Target, a nitrogen-fixing NifU domain protein from Candidatus Parvarchaeota (possibly a single domain of it): MEDDKFYELVELYRNPEHYGKLSKYNYSENGYSPSCGDKFSVYLDVENGIVKDASFDGKGCVISTVSLSKLCSFLIGKPLKEIEKMELKDVESLLGIEDISISRVKCATVGLDAVKKVYKEVKGS

Starting binder, a nanobody (VHH): QVQLQESGGGLVQAGGSLRLSCAASGTLDGIIAMGWYRQAPGKERELVASIIEAGIAPYADSVKGRFTISRDNAKNTVYLQMNSLKPEDTAVYYCAVEKLLEPGSGDSELYWGQGTQVTVSS

Predicted starting complex, target first:
């Protein structure tokens, strides 16, 4: 179980799902994590408040990359407003990791924070 | 472009302990995992333990419960605490780093240290 999680995360880092800029999107945001040196962009196609498609590109660490991949998978087909209440625990659930260390919290939440910025932009328009 | 410096090996009696350290330097973006392998004379190099930044770490069955891997991400340093050492743990221990070649490529490369000798006498 622990060994399986290691190999799962390593493989997802090598070949993340939802990697690459969408051909059609109406919102994007950048994400940065100083602790990991992460630099990502998130792309969303949001229609009538529903996330039709989501992706990201850029580079970073294992945690940030896999969390972005999993977050994109989670959001597709759902109301964007669901991001409003999401917190670190929800990201930990997506990753299947308990108790991410405090030094890694910023890596884990870089994608969540970026999508929350998109939600604020969507609300303001 | 990654350089690895191991330390902490040596001669110890069975039942004793050693702590290995490996500091990584150079171009360190894209590191997937850091770990330790070992090679005894006449045997193939085998994984001892590996760890990702989240702290998840597989171990070889032969060392579970006796060895602990850890990493200090700020120092780019990985450690191997080796307790309850046995003569069969005698080997050259190599630090290894797996690094992603390009984001999303699926390709990675392993970098190796020069090795540090651990000798466990009965």
């Amino acid at each position: 179980m622990e060994d399986d999680k290691f190999y799962e995360l390593v493989e997802l880092y090598r070949n993340p799902e939802h990697y690459g800029k969408l051909s059609k999107y109406n919102y994007s945001e950048n994400g940065y994590s100083p602790s990991c040196g992460d630099k990502f962009s998130v792309y969303l196609d949001v229609e009538n408040g529903i996330v039709k498609d989501a992706s990201f590109d850029g580079k970073g660490c294992v945690i940030s990359t896999v969390s972005l991949s999993k977050l994109c998978s989670f959001l597709i087909g759902k109301p964007l407003k669901e991001i409003e209440k999401m917190e670190l625990k929800d990201v930990e659930s997506l990753l299947g990791i308990e108790d991410i260390s405090i030094s890694r919290v910023k890596c884990a939440t870089v994608g969540l924070d970026a999508v929350k910025k998109v939600y604020k932009e969507v609300k303001g328009s | 472009q990654v350089q690895l410096q191991e330390s902490g090996g040596g001669l110890v009696q069975a039942g004793g302990s050693l702590r290995l350290s490996c500091a990584a330097s150079g171009t360190l973006d894209g590191i997937i995992a850091m770990g330790w392998y070992r090679q005894a004379p006449g045997k193939e190099r085998e994984l001892v333990a590996s760890i990702i930044e989240a702290g998840i770490a597989p171990y070889a069955d032969s060392v579970k419960g006796r060895f602990t891997i850890s990493r200090d991400n700020a120092k780019n340093t990985v450690y191997l605490q080796m307790n309850s050492l046995k003569p069969e743990d005698t080997a050259v221990y190599y630090c290894a780093v797996e690094k992603l070649l390009e984001p999303g490529s699926g390709d990675s490369e392993l970098y190796w240290g020069q090795g540090t000798q651990v000798t466990v006498s009965s």

The site combined a helical face of the target, running from D3 to R14, with the loop after it and a second patch around K59, C61 and I63, joined by I97 and R104. In the starting design, binder A33, S50, I52, I56 and P58 gathered around target F6, while binder I32 lay against V10 and Y13. From CDR2, E53 and A54 reached the second patch. CDR3 met target R14 through E98, L100 and the backbone of G106.

Residues are numbered sequentially along each chain, without an antibody numbering scheme. All structures and binding effects described here were computed, and none was measured in a laboratory. Each variant was made from the best design at that point, called the template, and compared with it.

## Variant 1: L100→R

Introducing L100→R into the binder decreased its predicted affinity for the target. In CDR3, L100 had rested against target Y13 and R14. The arginine kept the Y13 contact and hydrogen-bonded to that residue, including its backbone, but no longer packed against R14. Elsewhere, binder I56 reached target K5, and binder G104 formed a backbone hydrogen bond with R14. The new bonds may not have repaid the lost packing and the cost of placing a positive charge near R14. The starting design remained the template.

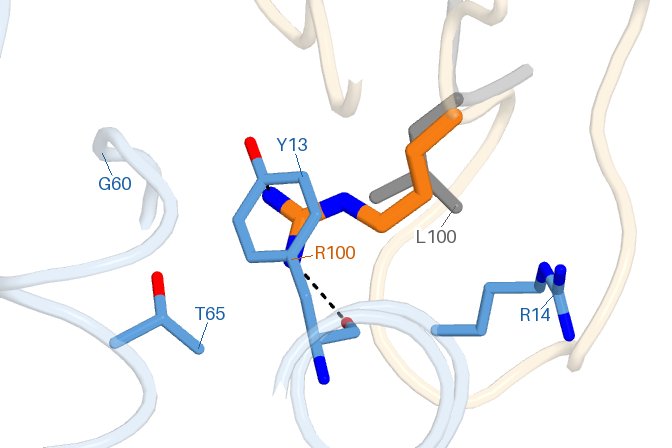
L100→R near target Y13, R14, G60 and T65, with the old side chain in gray, the new one in orange and target residues in blue. These views use one predicted model apiece and draw its polar contacts as dashes; the text follows the consensus of the predictions, so the two can differ.

## Variant 2: G104→L

It would seem from the prediction that G104→L left affinity for the target far lower. This CDR3 glycine had only grazed target R14, N15 and P16. With leucine there, the binder could not be placed reliably, so no new contacts could be read. Glycine fits tight spaces and permits backbone angles that other residues resist, and either property might have mattered. The replacement was dropped.

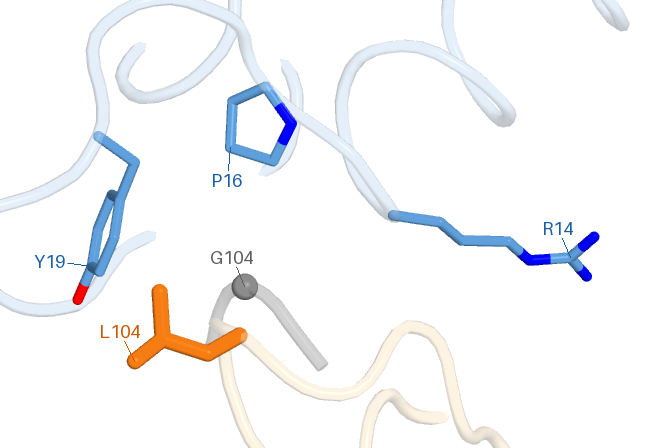
G104→L shown with target R14, P16 and Y19.

## Variant 3: S50→Y

The S50→Y variant was assessed next, and its computed binding was weaker than the template's. Serine and tyrosine both packed against target F6 from this CDR2 position. The variant also gained two salt bridges, binder D29 to target K59 and binder K64 to target D3, so the contacts did not explain the decline. Possibly a large ring crowded the binder residues already surrounding F6. S50 was retained.

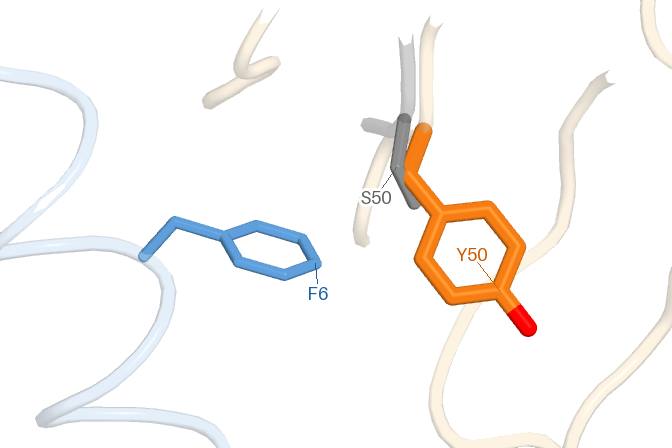
S50→Y beside target F6.

## Variant 4: E98→W

E98→W was expected to improve binding. The CDR3 glutamate had formed a salt bridge with target R14. Tryptophan gave that up and packed against both V10 and R14, while the backbone of binder G106 gained a second hydrogen bond to R14.

An exposed salt bridge often contributes little, because both partners must give up water to form it. A broad indole can cover a valine and lie along an arginine side chain, which probably suited this part of the helix better. The W98 variant became the template.

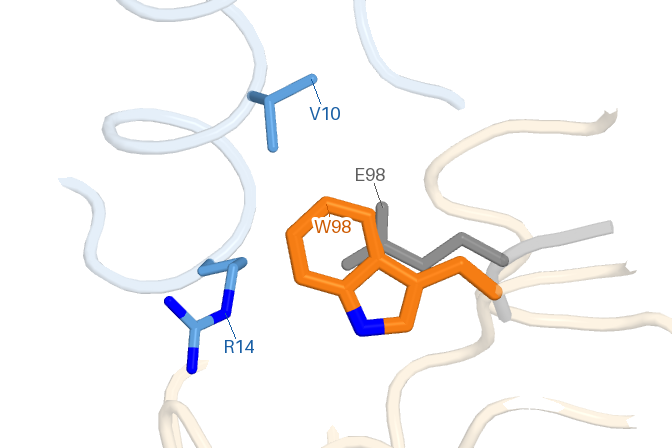
E98→W with target V10 and R14.

## Variant 5: E53→D

Introducing E53→D left the binder's predicted affinity essentially unchanged. In the current template, this CDR2 glutamate packed only against target C61, without the R104 salt bridge seen at the start. The shorter aspartate contacted C61, V62, I63 and R104, hydrogen-bonded to the backbone of V62 and I63, and restored the salt bridge. Binder I56 also reached target E2.

The richer contacts brought no clear benefit, perhaps because the cost of burying a carboxylate offset its new bonds. The template kept E53.

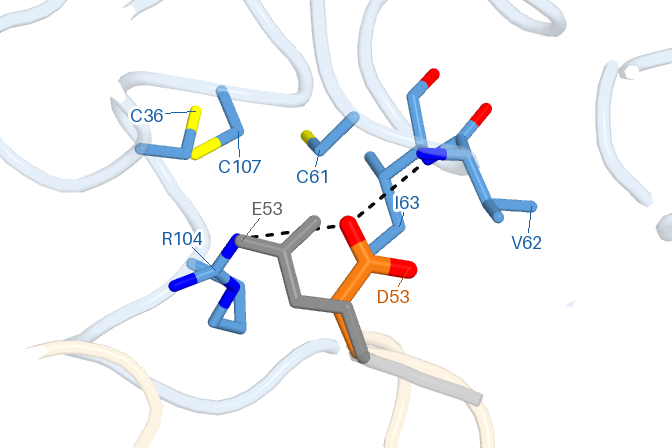
E53→D among target C36, C61, V62, I63, R104 and C107.

## Variant 6: I31→F

I31→F appeared to leave modelled affinity about where it was. The CDR1 isoleucine made only marginal contact with target Y13 and V62, and phenylalanine did no more. Binder P103 gained packing against target K59 elsewhere. The larger ring apparently found no additional surface to cover, and it was not carried forward.

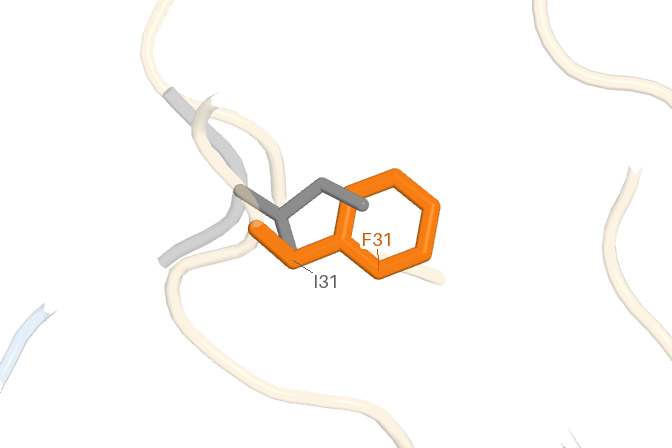
I31→F, with no target residue near enough to be drawn.

## Variant 7: A54→K

For the A54→K variant, predicted binding was far weaker than the template's. The CDR2 alanine had packed against target I63, and the lysine variant yielded no dependable bound arrangement. A long, charged side chain was probably a poor substitute for a methyl group against a hydrophobic residue, and nearby target R104 could have added repulsion. A54 stayed.

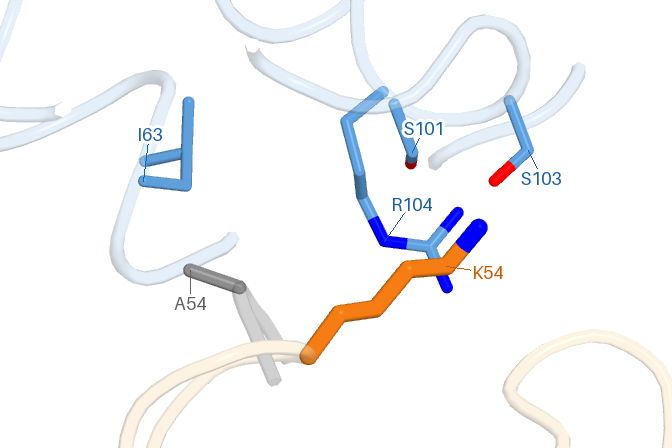
A54→K, laid onto the earlier design's pose, with target I63, S101, S103 and R104.

## Variant 8: S108→Q

S108→Q was expected to weaken binding greatly. This CDR3 serine had merely brushed target R14, yet with glutamine the binder's position on the target became uncertain. So light a contact did not account for the effect. A longer side chain may have disturbed the loop near binder G106, whose backbone held R14. The template was unchanged.

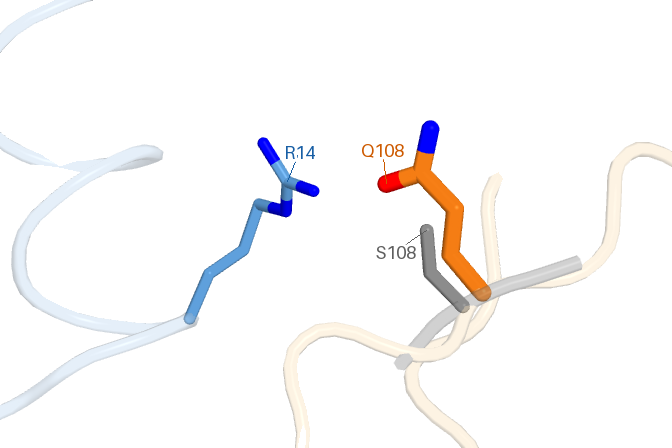
S108→Q near target R14.

## Variant 9: G104→A

Introducing G104→A sharply decreased predicted affinity for the target. In this template, the glycine lay at the edge of contact with target R14, P16 and Y19. As with leucine, the alanine variant gave no trustworthy complex. Since one added methyl group was enough, the bulk of leucine was unlikely to have been the whole problem. The loop probably needed either glycine's backbone freedom or the absence of any side chain, and G104 was kept.

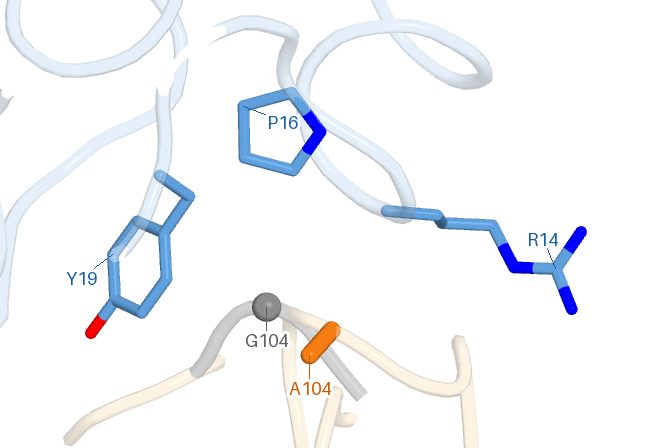
G104→A, laid onto the earlier design's pose, with target R14, P16 and Y19.

## Variant 10: L100→F

It would seem that L100→F left computed affinity much lower. Phenylalanine packed against target Y13 and R14, as leucine had, but both hydrogen bonds from the backbone of binder G106 to R14 disappeared. The rigid ring may have shifted R14 or the loop enough to break them. Together with the arginine variant, this suggested that leucine's size and shape suited the position, and that hydrophobicity alone was insufficient. L100 remained.

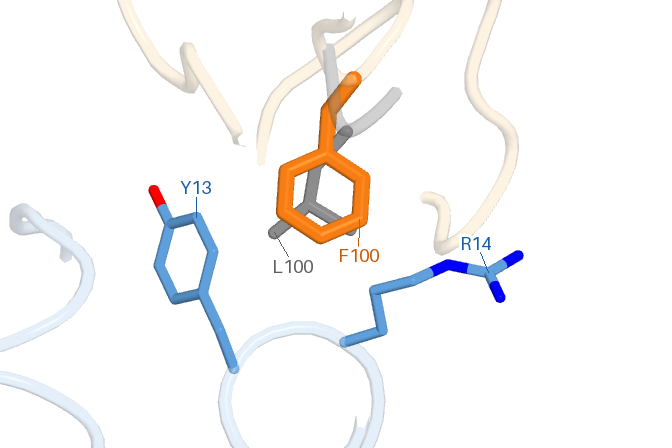
L100→F with target Y13 and R14.

## Variant 11: S108→W

In the S108→W variant, modelled binding was far weaker than in the template. Serine's glancing contact with target R14 could not be compared with tryptophan's, because no reliable placement of the binder emerged. A flexible polar residue and a large aromatic one had now fared alike here. That pointed to limited room, or to a role for serine in shaping CDR3, though neither was established. The serine was kept.

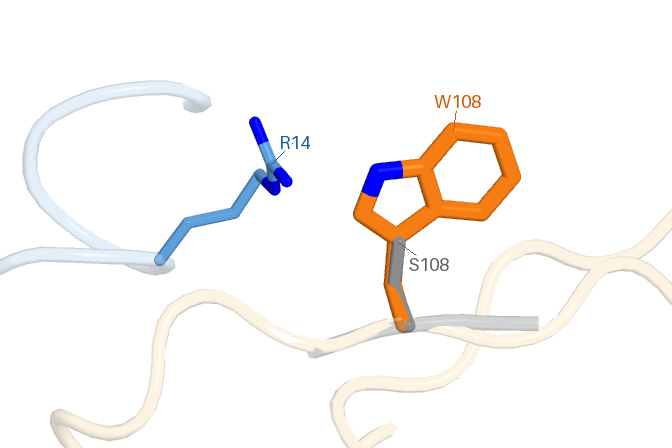
S108→W, laid onto the earlier design's pose, near target R14.

## Variant 12: I31→T

I31→T was expected to leave binding much as it was. Like isoleucine, threonine only skimmed target Y13 and V62, while binder I56 picked up a contact with target E2. With a smaller polar residue and a larger aromatic one both tolerated, position 31 seemed to contribute little to the interface. The template retained isoleucine.

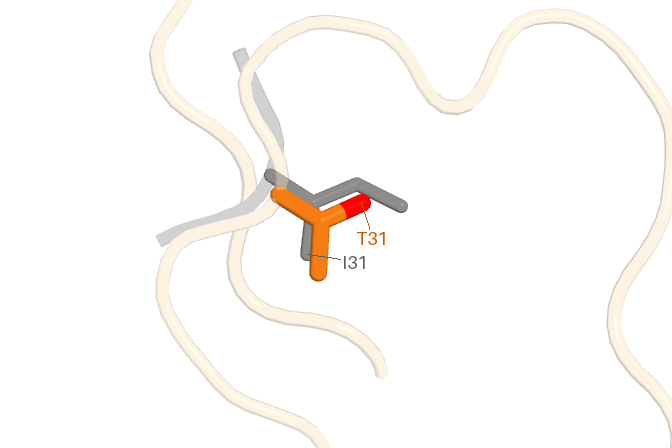
I31→T, with no target residue close enough to appear.

## Variant 13: P58→A

Introducing P58→A into the binder increased its predicted affinity. The CDR2 proline had packed against target D3 and F6. Alanine preserved both contacts and added Y7. In addition, binder framework residue K64 formed a salt bridge with target D3, and binder P103 packed against target K59.

Removing the proline ring may have relaxed the backbone and let this part of the binder settle against the helix. The salt bridge alone was an uncertain explanation, since it had also appeared with S50→Y. The new template carried A58 and W98.

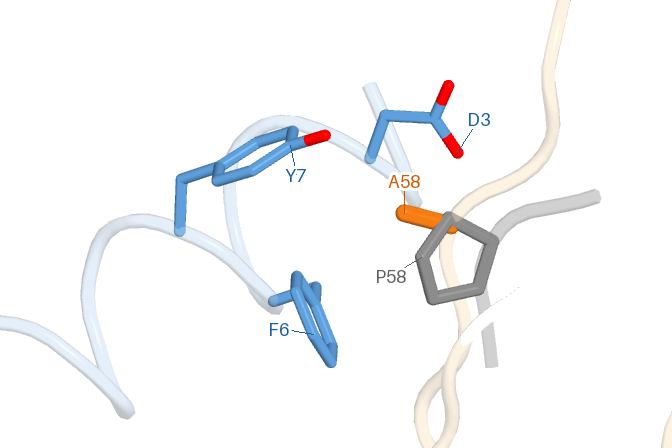
P58→A with target D3, F6 and Y7.

## Variant 14: G30→L

By the prediction, G30→L left affinity for the target higher. This CDR1 glycine had made only slight contact with target Y13, whereas leucine packed against target K59. Lysine has a long hydrocarbon stem beneath its charged tip, and covering it probably added useful nonpolar contact. Unlike G104, this glycine could give way to a sizeable side chain. L30 joined A58 and W98 in the template.

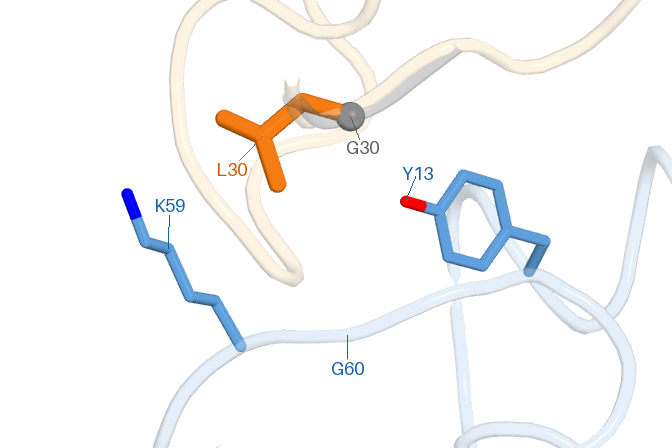
G30→L with target Y13, K59 and G60.

## Variant 15: E53→D

The E53→D variant was assessed again on the updated template, and its predicted binding was on par with that template's. Glutamate now packed against target C61 and R104. Aspartate kept both contacts and added a salt bridge to R104, while binder P103 lost its packing against target Y19. In two backgrounds, then, gaining this salt bridge brought no net advantage. E53 stayed.

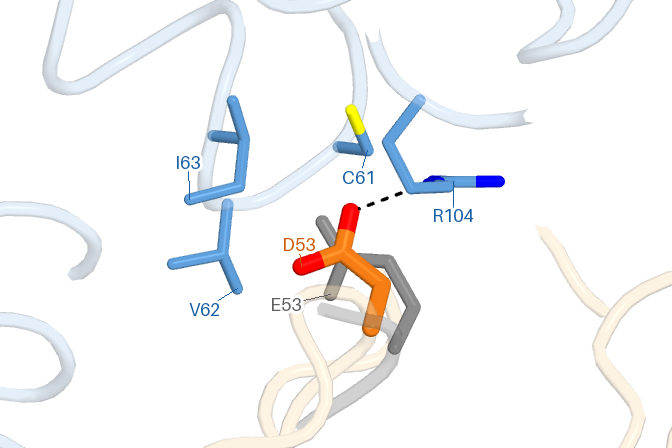
E53→D with target C61, V62, I63 and R104.

## Variant 16: S50→N

S50→N was expected to leave binding about the same. Asparagine packed against target F6 just as serine had. Its tolerance fitted the idea that tyrosine had been too bulky, although the two were tried on different templates. S50 was retained.

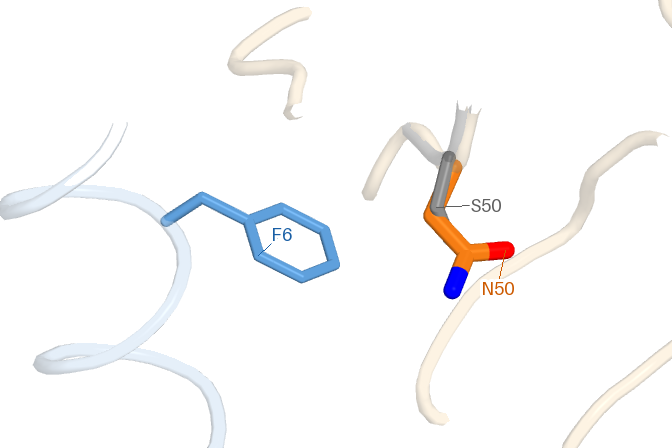
S50→N beside target F6.

## The final design

The best design carried G30→L + P58→A + E98→W. Its predicted binding was far stronger than that of the starting design, and its interface was modelled with confidence.

Final sequence: QVQLQESGGGLVQAGGSLRLSCAASGTLDLIIAMGWYRQAPGKERELVASIIEAGIAAYADSVKGRFTISRDNAKNTVYLQMNSLKPEDTAVYYCAVWKLLEPGSGDSELYWGQGTQVTVSS

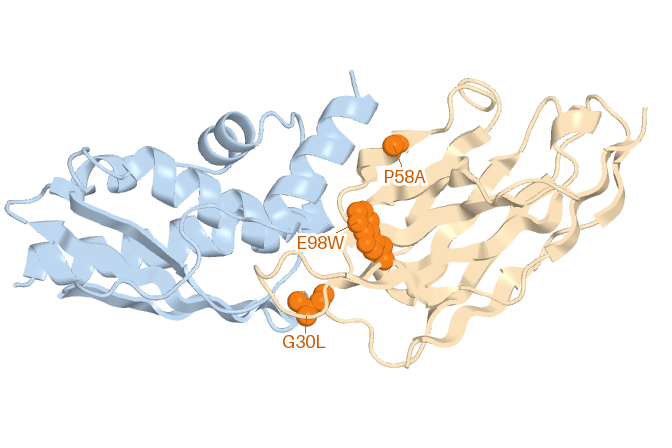
The whole final complex, with the target in pale blue, the binder in pale orange and side chains that differ from the start as orange spheres.

## What the target wanted from a binder

The predictions favored close, largely nonpolar coverage of the helix bearing target F6, V10, Y13 and R14. Binder A33, S50, I52, I56 and A58 surrounded F6, with alanine preferred to proline at 58 and a modest polar side chain adequate at 50. Binder I32, W98 and L100 covered the stretch from V10 to R14. An aromatic ring suited 98 and leucine suited 100, with the G106 backbone hydrogen-bonded to R14. I32, A33, I52 and I56 were never varied, so their roles were inferred from contacts alone.

At the second patch, the predictions favored leucine at binder 30 against target K59 and alanine over lysine at 54 against target I63. Either acidic residue served at 53, and position 31 accepted all three side chains examined. Binder D29 and K64 formed salt bridges with target K59 and D3, but extra polar contacts did not by themselves signal better predicted binding.

The changes to avoid, by these predictions, were adding a side chain at binder G104, enlarging S108, and placing lysine at 54, tyrosine at 50, or arginine or phenylalanine at 100. CDR3 positions 104 and 108 called for particular care, because they were highly sensitive despite making almost no contact with the target.